# Residue Replacements in a 65-Residue Minibinder Against the Bacterial Large Ribosomal Subunit Protein uL5

The target is the large ribosomal subunit protein uL5 from Bacteria.

Target sequence: MKSLLEKINKDLRPTLQKELGVKNIHSLPSVAKTVINVGIRSDVGDKKVIENIIQDLKAIAGQSPVKTLAKKSVSAFKVREGQVVGLMVTLRGRRMYDFLDKLMNVTLARVRDFRGLEEKGFDSSGNYSIGLKDQTAFPEISSDQMKTPFGLQVTIVMRAENKDHAKKFLKLIGLPLKK

Starting binder sequence: DEELEALFKAVAEKFRSDVADVDDESEALNSAYFAFGNKIVASADDAEEFTKYFNKFLAYLREQQ

Backbone model:
Amino acid sequence: MKSLLEKINKDLRPTLQKELGVKNIHSLPSVAKTVINVGIRSDVGDKKVIENIIQDLKAIAGQSPVKTLAKKSVSAFKVREGQVVGLMVTLRGRRMYDFLDKLMNVTLARVRDFRGLEEKGFDSSGNYSIGLKDQTAFPEISSDQMKTPFGLQVTIVMRAENKDHAKKFLKLIGLPLKK
Amino acid sequence: DEELEALFKAVAEKFRSDVADVDDESEALNSAYFAFGNKIVASADDAEEFTKYFNKFLAYLREQQ
Repeated sequence: MKSLLEKINKDLRPTLQKELGVKNIHSLPSVAKTVINVGIRSDVGDKKVIENIIQDLKAIAGQSPVKTLAKKSVSAFKVREGQVVGLMVTLRGRRMYDFLDKLMNVTLARVRDFRGLEEKGFDSSGNYSIGLKDQTAFPEISSDQMKTPFGLQVTIVMRAENKDHAKKFLKLIGLPLKK
Repeated sequence: DEELEALFKAVAEKFRSDVADVDDESEALNSAYFAFGNKIVASADDAEEFTKYFNKFLAYLREQQ
């Protein structure tokens, strides 16, 4: 079975070059990185809960996340100095494309009542952000255990000349946008 | 610096709109984290840079009280 990266390089680049009218193949859009970001609520005080979230995210992404720590207390959010407020994984290269393949072809299909992604997820540069309400859509996550659900934000960071080129690329590789 | 403050302002406006009816400080933090992430993860080189800017954003929000 061809990997998504192999499909892009062998099958999809010629199509995209013709569609966009780009002379230089190095000007074709590509995915620069994919960032998986998880917010940790300030009322999560149990380090075991945070460690469980870390293990789930590690299973999902295929690499260990990095903690985002608050540098100073912020009483408005009940956050203490040194508290973990988020987790982040940055994926690049083949691991990134394998994750995107899984996301588009397995994970999103498992989301309840999934009707397609909305156009509003694109930013002005053509990057796309996907919010997932919990981790259970990912096949790596066992439903056998009682776990605290956590939301994930997946951001596909594009390298493209403009938003239109980025959109066309993402649609071509299989991003399931709402019709 | 001026571009960063304009970004913080835009994110703060969206964040406040998103949490207008939210009384839960833990949920508000989570909303701030995702709203900021939505705007900055593309620009941050790595998690360290993201953490630096998120903490600056938290300081910005604290000063707006």

Nothing here was measured at the bench; the structures are computed, and every effect on binding is a model's prediction.

1. The starting binder is the first baseline. Two neighbours in its helix 2 change together: valine 41 to methionine and alanine 42 to leucine. Val41 packs on target Val35 and Thr155, and its backbone hydrogen-bonds to target Lys33; Ala42 rests on target Val157. Versus the baseline, the pair is predicted to bind worse, and the baseline stands. Met41 keeps Val35 and reaches target Asn37 and Met88, but Thr155 and the backbone bond to Lys33 are lost. Leu42 keeps Val157 and adds target Asn127. A likely reason is that the long, flexible methionine suits this spot less well than the compact valine.

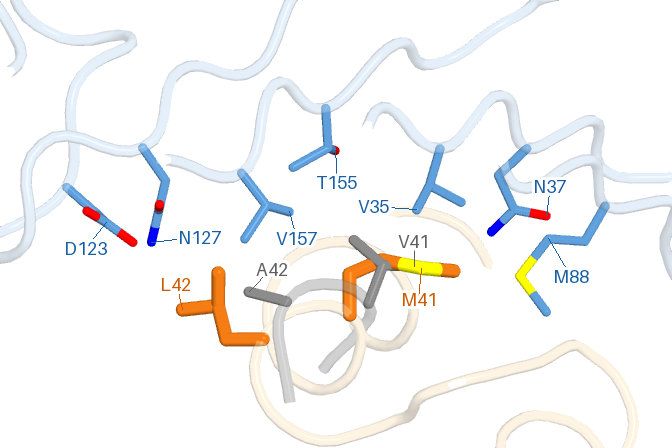
Close-up of valine 41 to methionine and alanine 42 to leucine near target Val35, Met88, Asn127 and Val157, with old side chains gray, new ones orange and target residues blue. Each close-up shows one of several predicted models, with close polar atoms joined by dashes; the description keeps to bonds found in a majority of the models.

2. Four helix 2 replacements follow: leucine 29 to isoleucine, tyrosine 33 to valine, glycine 37 to leucine and alanine 42 to serine. Leu29 packs on target Ser42, Phe77, Val79 and Val85. Tyr33 hydrogen-bonds to target Asn37 and Thr68 and lies against Val38, Gly39 and Gly86. Gly37 makes only slight contact with target Asn37 and Gln153, and Ala42 sits on Val157. For this variant, predicted affinity is sharply decreased relative to the baseline, which is kept. The model cannot place the altered side chains reliably, so new contacts cannot be compared. Valine has neither the ring nor the hydroxyl of Tyr33, which probably contributes, though four changes are mixed here.

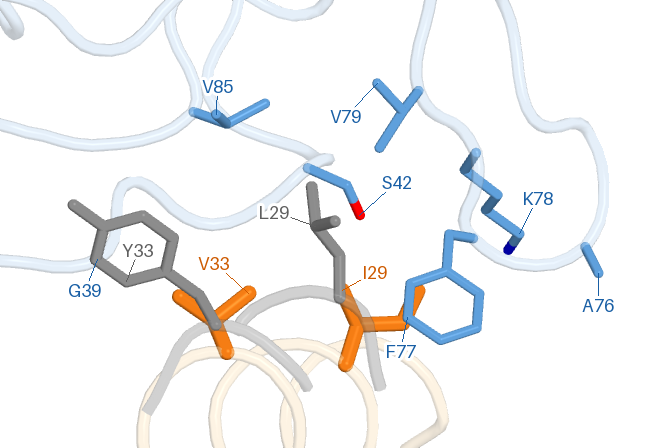
Close-up of tyrosine 33 to valine and leucine 29 to isoleucine near target Gly39, Ser42, Phe77, Val79 and Val85.

3. This variant combines glutamate 25 to glutamine, in helix 2, with asparagine 55 to arginine, in helix 3. Glu25 packs on target Phe77 and Lys78. Asn55 packs on target Ala70 and Lys71, and its side chain hydrogen-bonds to the backbone of Leu69 and Lys71. Predicted annotation for the pair: affinity-reducing, so the baseline is unchanged. Gln25 touches Phe77 and Lys78 more lightly. Arg55 keeps the bond to the Leu69 backbone but loses the one to Lys71 and the packing on Ala70. It also brings positive charge close to Lys71, and that repulsion is a plausible part of the loss.

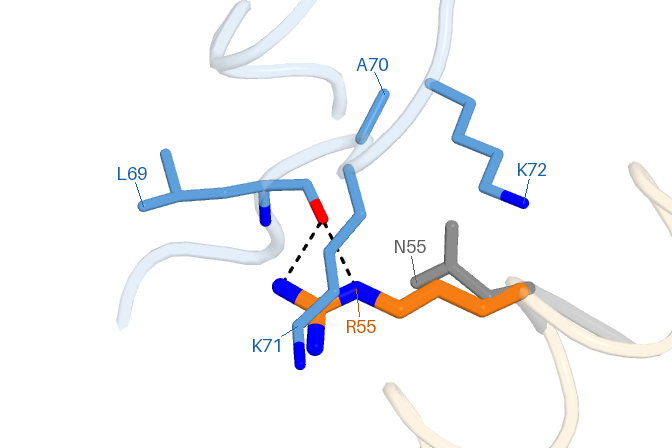
Close-up of asparagine 55 to arginine near target Leu69, Ala70, Lys71 and Lys72.

4. Three helix 2 replacements, glutamate 27 to aspartate, tyrosine 33 to phenylalanine and alanine 42 to lysine, join alanine 47 to phenylalanine in helix 3. Glu27 only grazes target Arg41; Tyr33 has the contacts described above; Ala42 packs on target Val157 and Ala47 on target Val66. Scoring against the target places the variant far below the baseline in predicted binding, and the baseline is retained. No trustworthy pose is available for the new residues. Lysine puts a charge where Ala42 meets a greasy valine, a probable handicap, but the four effects cannot be separated.

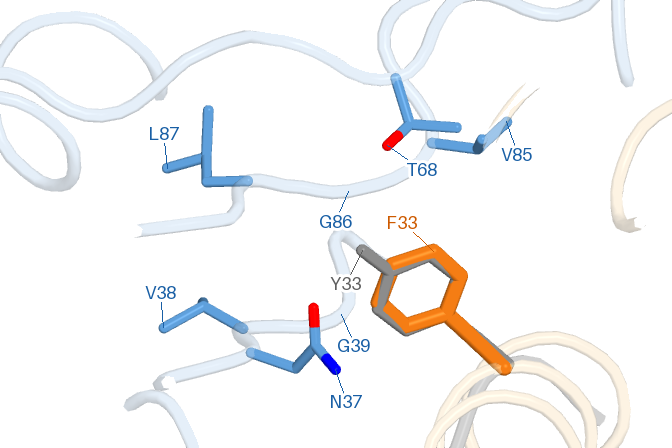
Close-up of tyrosine 33 to phenylalanine near target Asn37, Val38, Thr68 and Gly86.

5. Phenylalanine 15 to aspartate, in helix 1, is paired with tyrosine 33 to arginine. Phe15 packs on target Phe77, while Tyr33 combines ring packing with hydrogen bonds to target Asn37 and Thr68. The predicted binding outcome, with the baseline as the point of comparison, is a loss; the baseline stays. Asp15 has no lasting contact with the target. Arg33 retains both hydrogen bonds and adds others to the backbone of Val38 and Leu87, yet packs only on Thr68 and Gly86. Lost hydrophobic and aromatic contact is the likely cost, with the share of each position unknown.

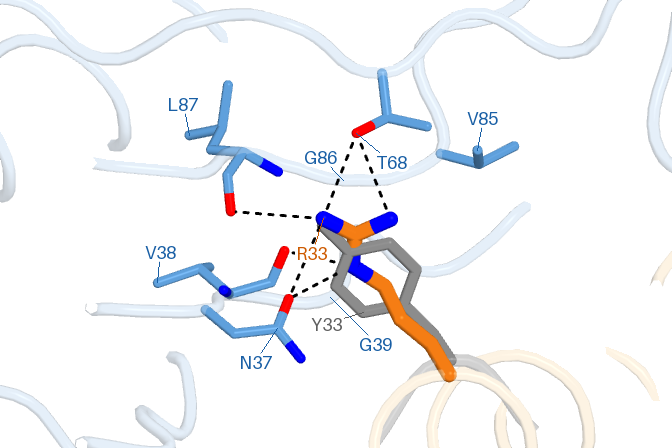
Close-up of tyrosine 33 to arginine near target Asn37, Val38, Thr68 and Leu87.

6. Glutamate 27 to methionine accompanies phenylalanine 50 to glutamine. Glu27 scarcely meets target Arg41, whereas Phe50, in helix 3, packs on target Thr68 and Met88. Set against the baseline, this variant is predicted to be a much weaker binder of the target, and it is not adopted. The new side chains have no dependable placement. Polar glutamine is presumably a poor partner for Met88, although the change at position 27 may also matter.

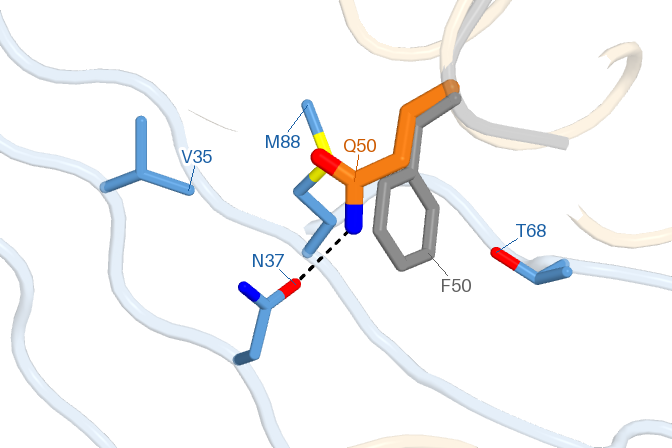
Close-up of phenylalanine 50 to glutamine near target Val35, Asn37, Thr68 and Met88.

7. Four replacements are made together: glutamate 25 to proline, aspartate 45 to serine, arginine 62 to asparagine and glutamine 65 to proline. Glu25 packs on target Phe77 and Lys78; Asp45, in a loop, lightly touches Lys33 and Arg92; Arg62, in helix 3, lies near the like-charged Lys72; Gln65, at the chain end, brushes Ala76. Versus the baseline, the set is predicted to bind better and becomes the new baseline. Pro25 keeps both contacts, Ser45 changes little, Asn62 packs on target Val74, and Pro65 has no steady contact. Relief of the repulsion between Arg62 and Lys72 may help, but no single replacement can be credited.

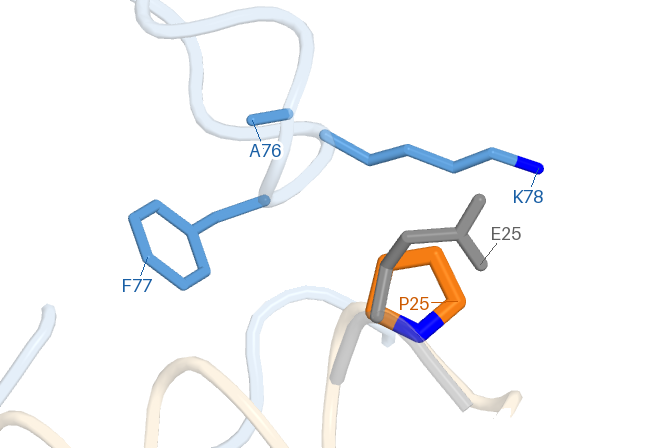
Close-up of glutamate 25 to proline near target Ala76, Phe77 and Lys78.

8. On the new baseline, asparagine 30 to glutamine is combined with valine 41 to isoleucine, both in helix 2. Asn30 packs on target Gly39; Val41 packs on Val35 and Thr155, with its backbone bonded to Lys33. For this variant, predicted affinity is increased relative to the baseline, and both replacements are carried forward. The longer Gln30 hydrogen-bonds to the backbone of Gly39 and also packs on target Arg41. Ile41 keeps all of valine's contacts and adds Met88. Greater reach and extra hydrophobic surface are the probable reasons, even though Tyr33 loses its bond to Asn37.

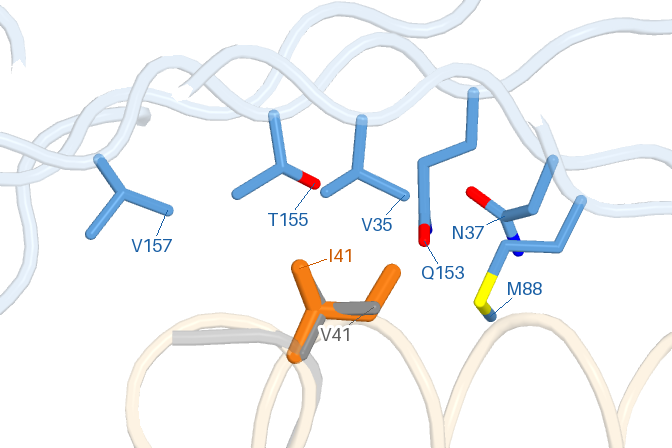
Close-up of valine 41 to isoleucine near target Val35, Met88, Thr155 and Val157.

9. The replacements are serine 26 to glycine, leucine 29 to valine, tyrosine 33 to phenylalanine and asparagine 62 to valine. Ser26 packs on target Arg41 and Asp43 and hydrogen-bonds to Ser42 and the Asp43 backbone. Leu29 packs on Ser42, Phe77, Val79 and Val85; Tyr33 now bonds to Thr68 alone; Asn62 packs on Val74 and bonds to the Ala76 backbone. Predicted annotation for the set: affinity-reducing, and the baseline holds. Gly26 keeps only a backbone bond to Ser42, Val29 loses Phe77, Phe33 packs as before without the Thr68 bond, and Val62 makes only faint contact. Lost polar side-chain bonds probably explain some of the drop.

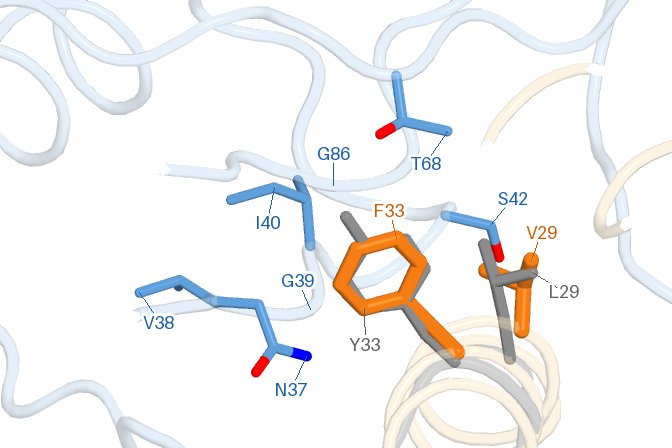
Close-up of tyrosine 33 to phenylalanine and leucine 29 to valine near target Asn37, Ser42, Thr68 and Gly86.

10. Aspartate 24 to tyrosine, in a loop, is tested with tyrosine 33 to methionine. Asp24 forms a salt bridge with target Arg41, though it also lies near the like-charged Asp43; Tyr33 packs on target Asn37, Val38, Gly39, Thr68 and Gly86 and bonds to Thr68. Scoring against the target places the pair below the baseline in predicted binding, and the baseline remains. Tyr24 holds no steady contact, and the binder's Glu27 takes up a salt bridge with Arg41 instead. Met33 has no hydrogen bond to Thr68, and the unaltered Ser26 loses its own bonds. The loss of polar contacts is a likely factor.

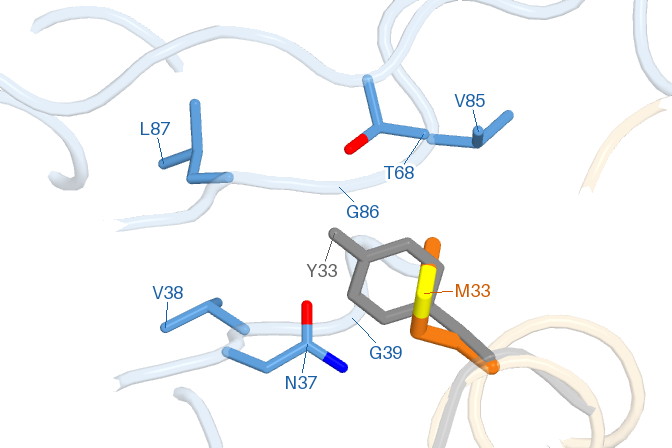
Close-up of tyrosine 33 to methionine near target Asn37, Gly39, Thr68 and Val85.

11. Proline 25 to serine, serine 26 to alanine, tyrosine 33 to tryptophan and threonine 51 to aspartate are introduced together. Pro25 packs on target Phe77 and Lys78; Ser26 and Tyr33 have the baseline contacts given above; Thr51, in helix 3, packs on target Thr68. The predicted binding outcome, with the baseline as the point of comparison, is a large loss, and nothing is carried forward. Ser25 touches its neighbours only weakly, and Ala26 keeps its packing without hydrogen bonds. Trp33 packs broadly and bonds to the Val38 backbone, but not to Thr68; Asp51 still packs on Thr68. Alanine's inability to replace serine's side-chain bonds probably contributes.

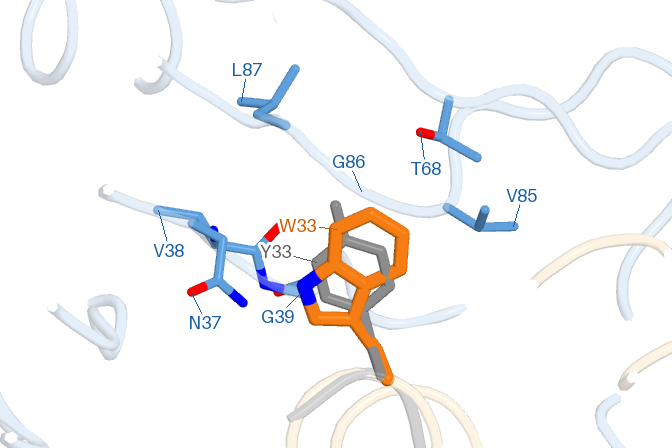
Close-up of tyrosine 33 to tryptophan near target Asn37, Val38, Thr68 and Val85.

12. Lysine 39 to leucine, in helix 2, is paired with asparagine 62 to valine. Lys39 has no steady contact with the target; Asn62 packs on target Val74 and hydrogen-bonds to the Ala76 backbone. Set against the baseline, this variant is predicted to be a weaker binder of the target, so the baseline persists. Leu39 also stays clear of the target, while Val62 touches Val74 and Ala76 only lightly. The lost hydrogen bond at position 62 is the most visible explanation, though an effect of Leu39 cannot be excluded.

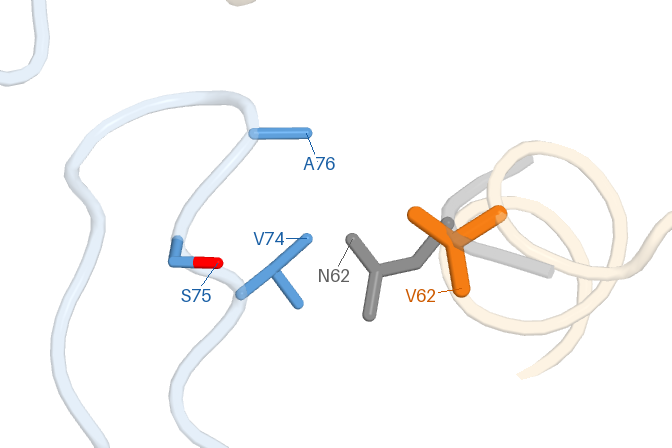
Close-up of asparagine 62 to valine near target Val74, Ser75 and Ala76.

13. Here glutamate 27 becomes glutamine, phenylalanine 34 tyrosine, alanine 44 leucine and phenylalanine 50 tyrosine. Glu27 grazes target Arg41; Phe34, in helix 2, packs on Val38 and Gln153 with a backbone bond to Gln153; Ala44, in a loop, bonds through its backbone to Lys33; Phe50 packs on Met88. Versus the baseline, the set is predicted to bind about equally well, and the baseline is not replaced. Tyr34 keeps its predecessor's contacts and gains hydrogen bonds to the backbone of Gly39 and Gly151. The other three positions keep theirs. Why the added bonds bring no predicted benefit is not clear from the contacts.

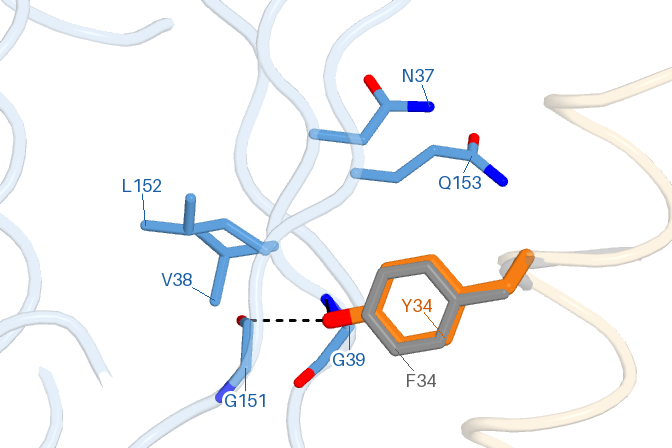
Close-up of phenylalanine 34 to tyrosine near target Val38, Gly39, Gly151 and Gln153.

14. Serine 26 to glycine and tyrosine 33 to phenylalanine recur, now with phenylalanine 34 to asparagine and asparagine 55 to glutamine. In the baseline, Ser26 and Tyr33 supply side-chain hydrogen bonds, Phe34 packs on target Val38 and Gln153, and Asn55 bonds to the backbone of Leu69 and Lys71. For this variant, predicted affinity is greatly decreased relative to the baseline, which is kept. Asn34 touches only Gln153 and loses the backbone bond there. Gln55 shifts from Leu69 and Ala70 towards Lys72. Small, polar asparagine probably cannot replace the aromatic ring at position 34, but the four contributions remain entangled.

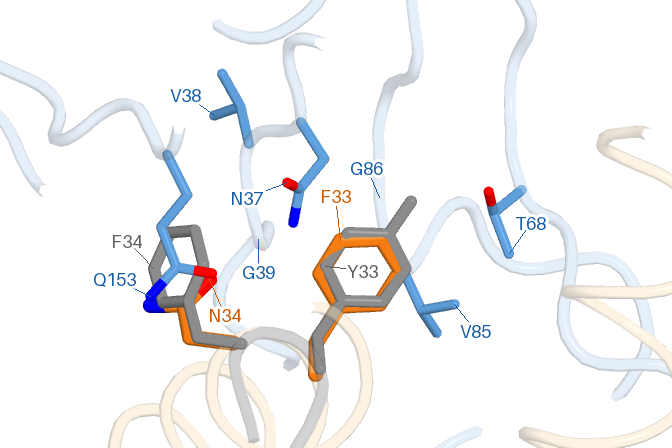
Close-up of tyrosine 33 to phenylalanine and phenylalanine 34 to asparagine near target Val38, Thr68, Gly86 and Gln153.

15. Phenylalanine 34 to tryptophan is joined by alanine 42 to leucine, alanine 44 to methionine and alanine 47 to methionine. Phe34 packs on target Val38 and Gln153, Ala42 on Val157 and Ala47 on Val66, while Ala44 offers its backbone to Lys33. Predicted annotation for the set: strongly affinity-reducing, leaving the baseline in place. Trp34 moves to Gly39 and Gly151, giving up Val38, Gln153 and the backbone bond. Leu42 and Met47 keep their old contacts and add Asn127 and Met88 respectively; Met44 keeps its backbone bond. Excess bulk at position 34 is a reasonable suspicion, not an isolated cause.

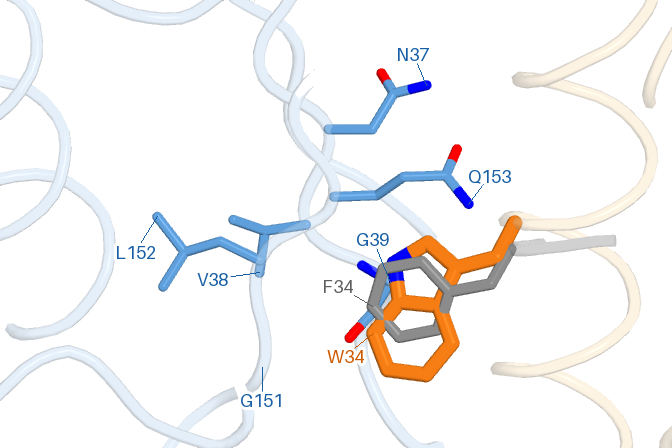
Close-up of phenylalanine 34 to tryptophan near target Val38, Gly39, Gly151 and Gln153.

16. Proline 25 to tryptophan is combined with phenylalanine 54 to methionine, in helix 3. Pro25 packs on target Phe77 and Lys78, and Phe54 on target Val85. Scoring against the target places the pair far below the baseline in predicted binding, and the baseline stays. Trp25 keeps Phe77 but exchanges Lys78 for Ala76; Met54 leaves Val85 for Thr68. Elsewhere, Phe34 loses its backbone bond to Gln153. Tryptophan's size may disturb the surrounding fit, though Met54 could be equally responsible.

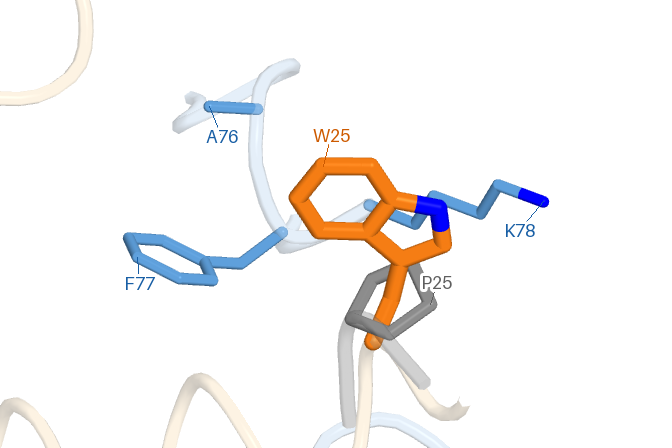
Close-up of proline 25 to tryptophan near target Ala76, Phe77 and Lys78.

The best design overall is therefore the baseline set in paragraph 8, carrying Pro25, Gln30, Ile41, Ser45, Asn62 and Pro65. It is predicted to bind far better than the starting binder.

Final binder sequence: DEELEALFKAVAEKFRSDVADVDDPSEALQSAYFAFGNKIIASASDAEEFTKYFNKFLAYLNEQP

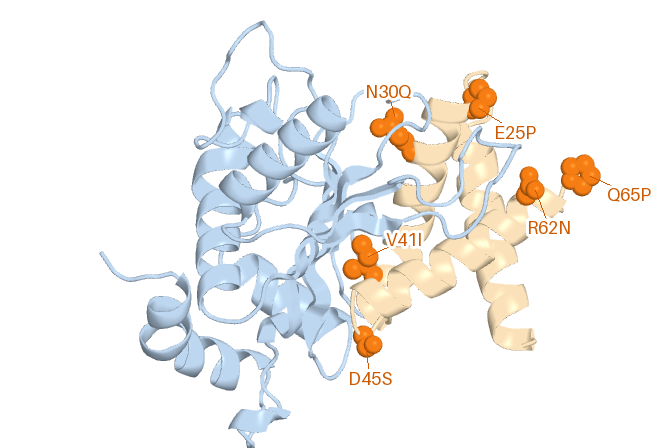
The whole final complex, with the target pale blue, the binder pale orange and the side chains that differ from the start shown as orange spheres.

What the predictions favor is a binder with a hydrophobic core and a few well-placed polar groups. Around target Phe77, Val79 and Val85, binder Phe15, Ala28, Leu29, Phe54, Leu58 and Leu61 supply nonpolar contact. Position 33 favors tyrosine, which both packs and hydrogen-bonds: valine, phenylalanine, arginine, methionine and tryptophan all appear in weaker predicted variants, though always with other changes. Position 34 favors a phenylalanine-sized ring; tyrosine is tolerated, while asparagine and tryptophan appear only in much weaker sets. Isoleucine suits position 41, near target Val35, Met88 and Thr155, and small alanine is the safer choice at 42 and 47. At position 50 an aromatic ring facing Met88 looks preferable to glutamine.

Among polar positions, Ser26 and Asn62 are best kept for their side-chain hydrogen bonds, and Gln30 for its reach to Gly39 and Arg41. Asp24 offers a salt bridge to Arg41. Near target Lys71 and Lys72, asparagine at positions 55 and 62 seems wiser than added positive charge. Proline at 25 belongs to a favorable set, whereas glutamine, serine and tryptophan there do not. Since most replacements were tested in company, these remain preferences to test singly, not settled rules.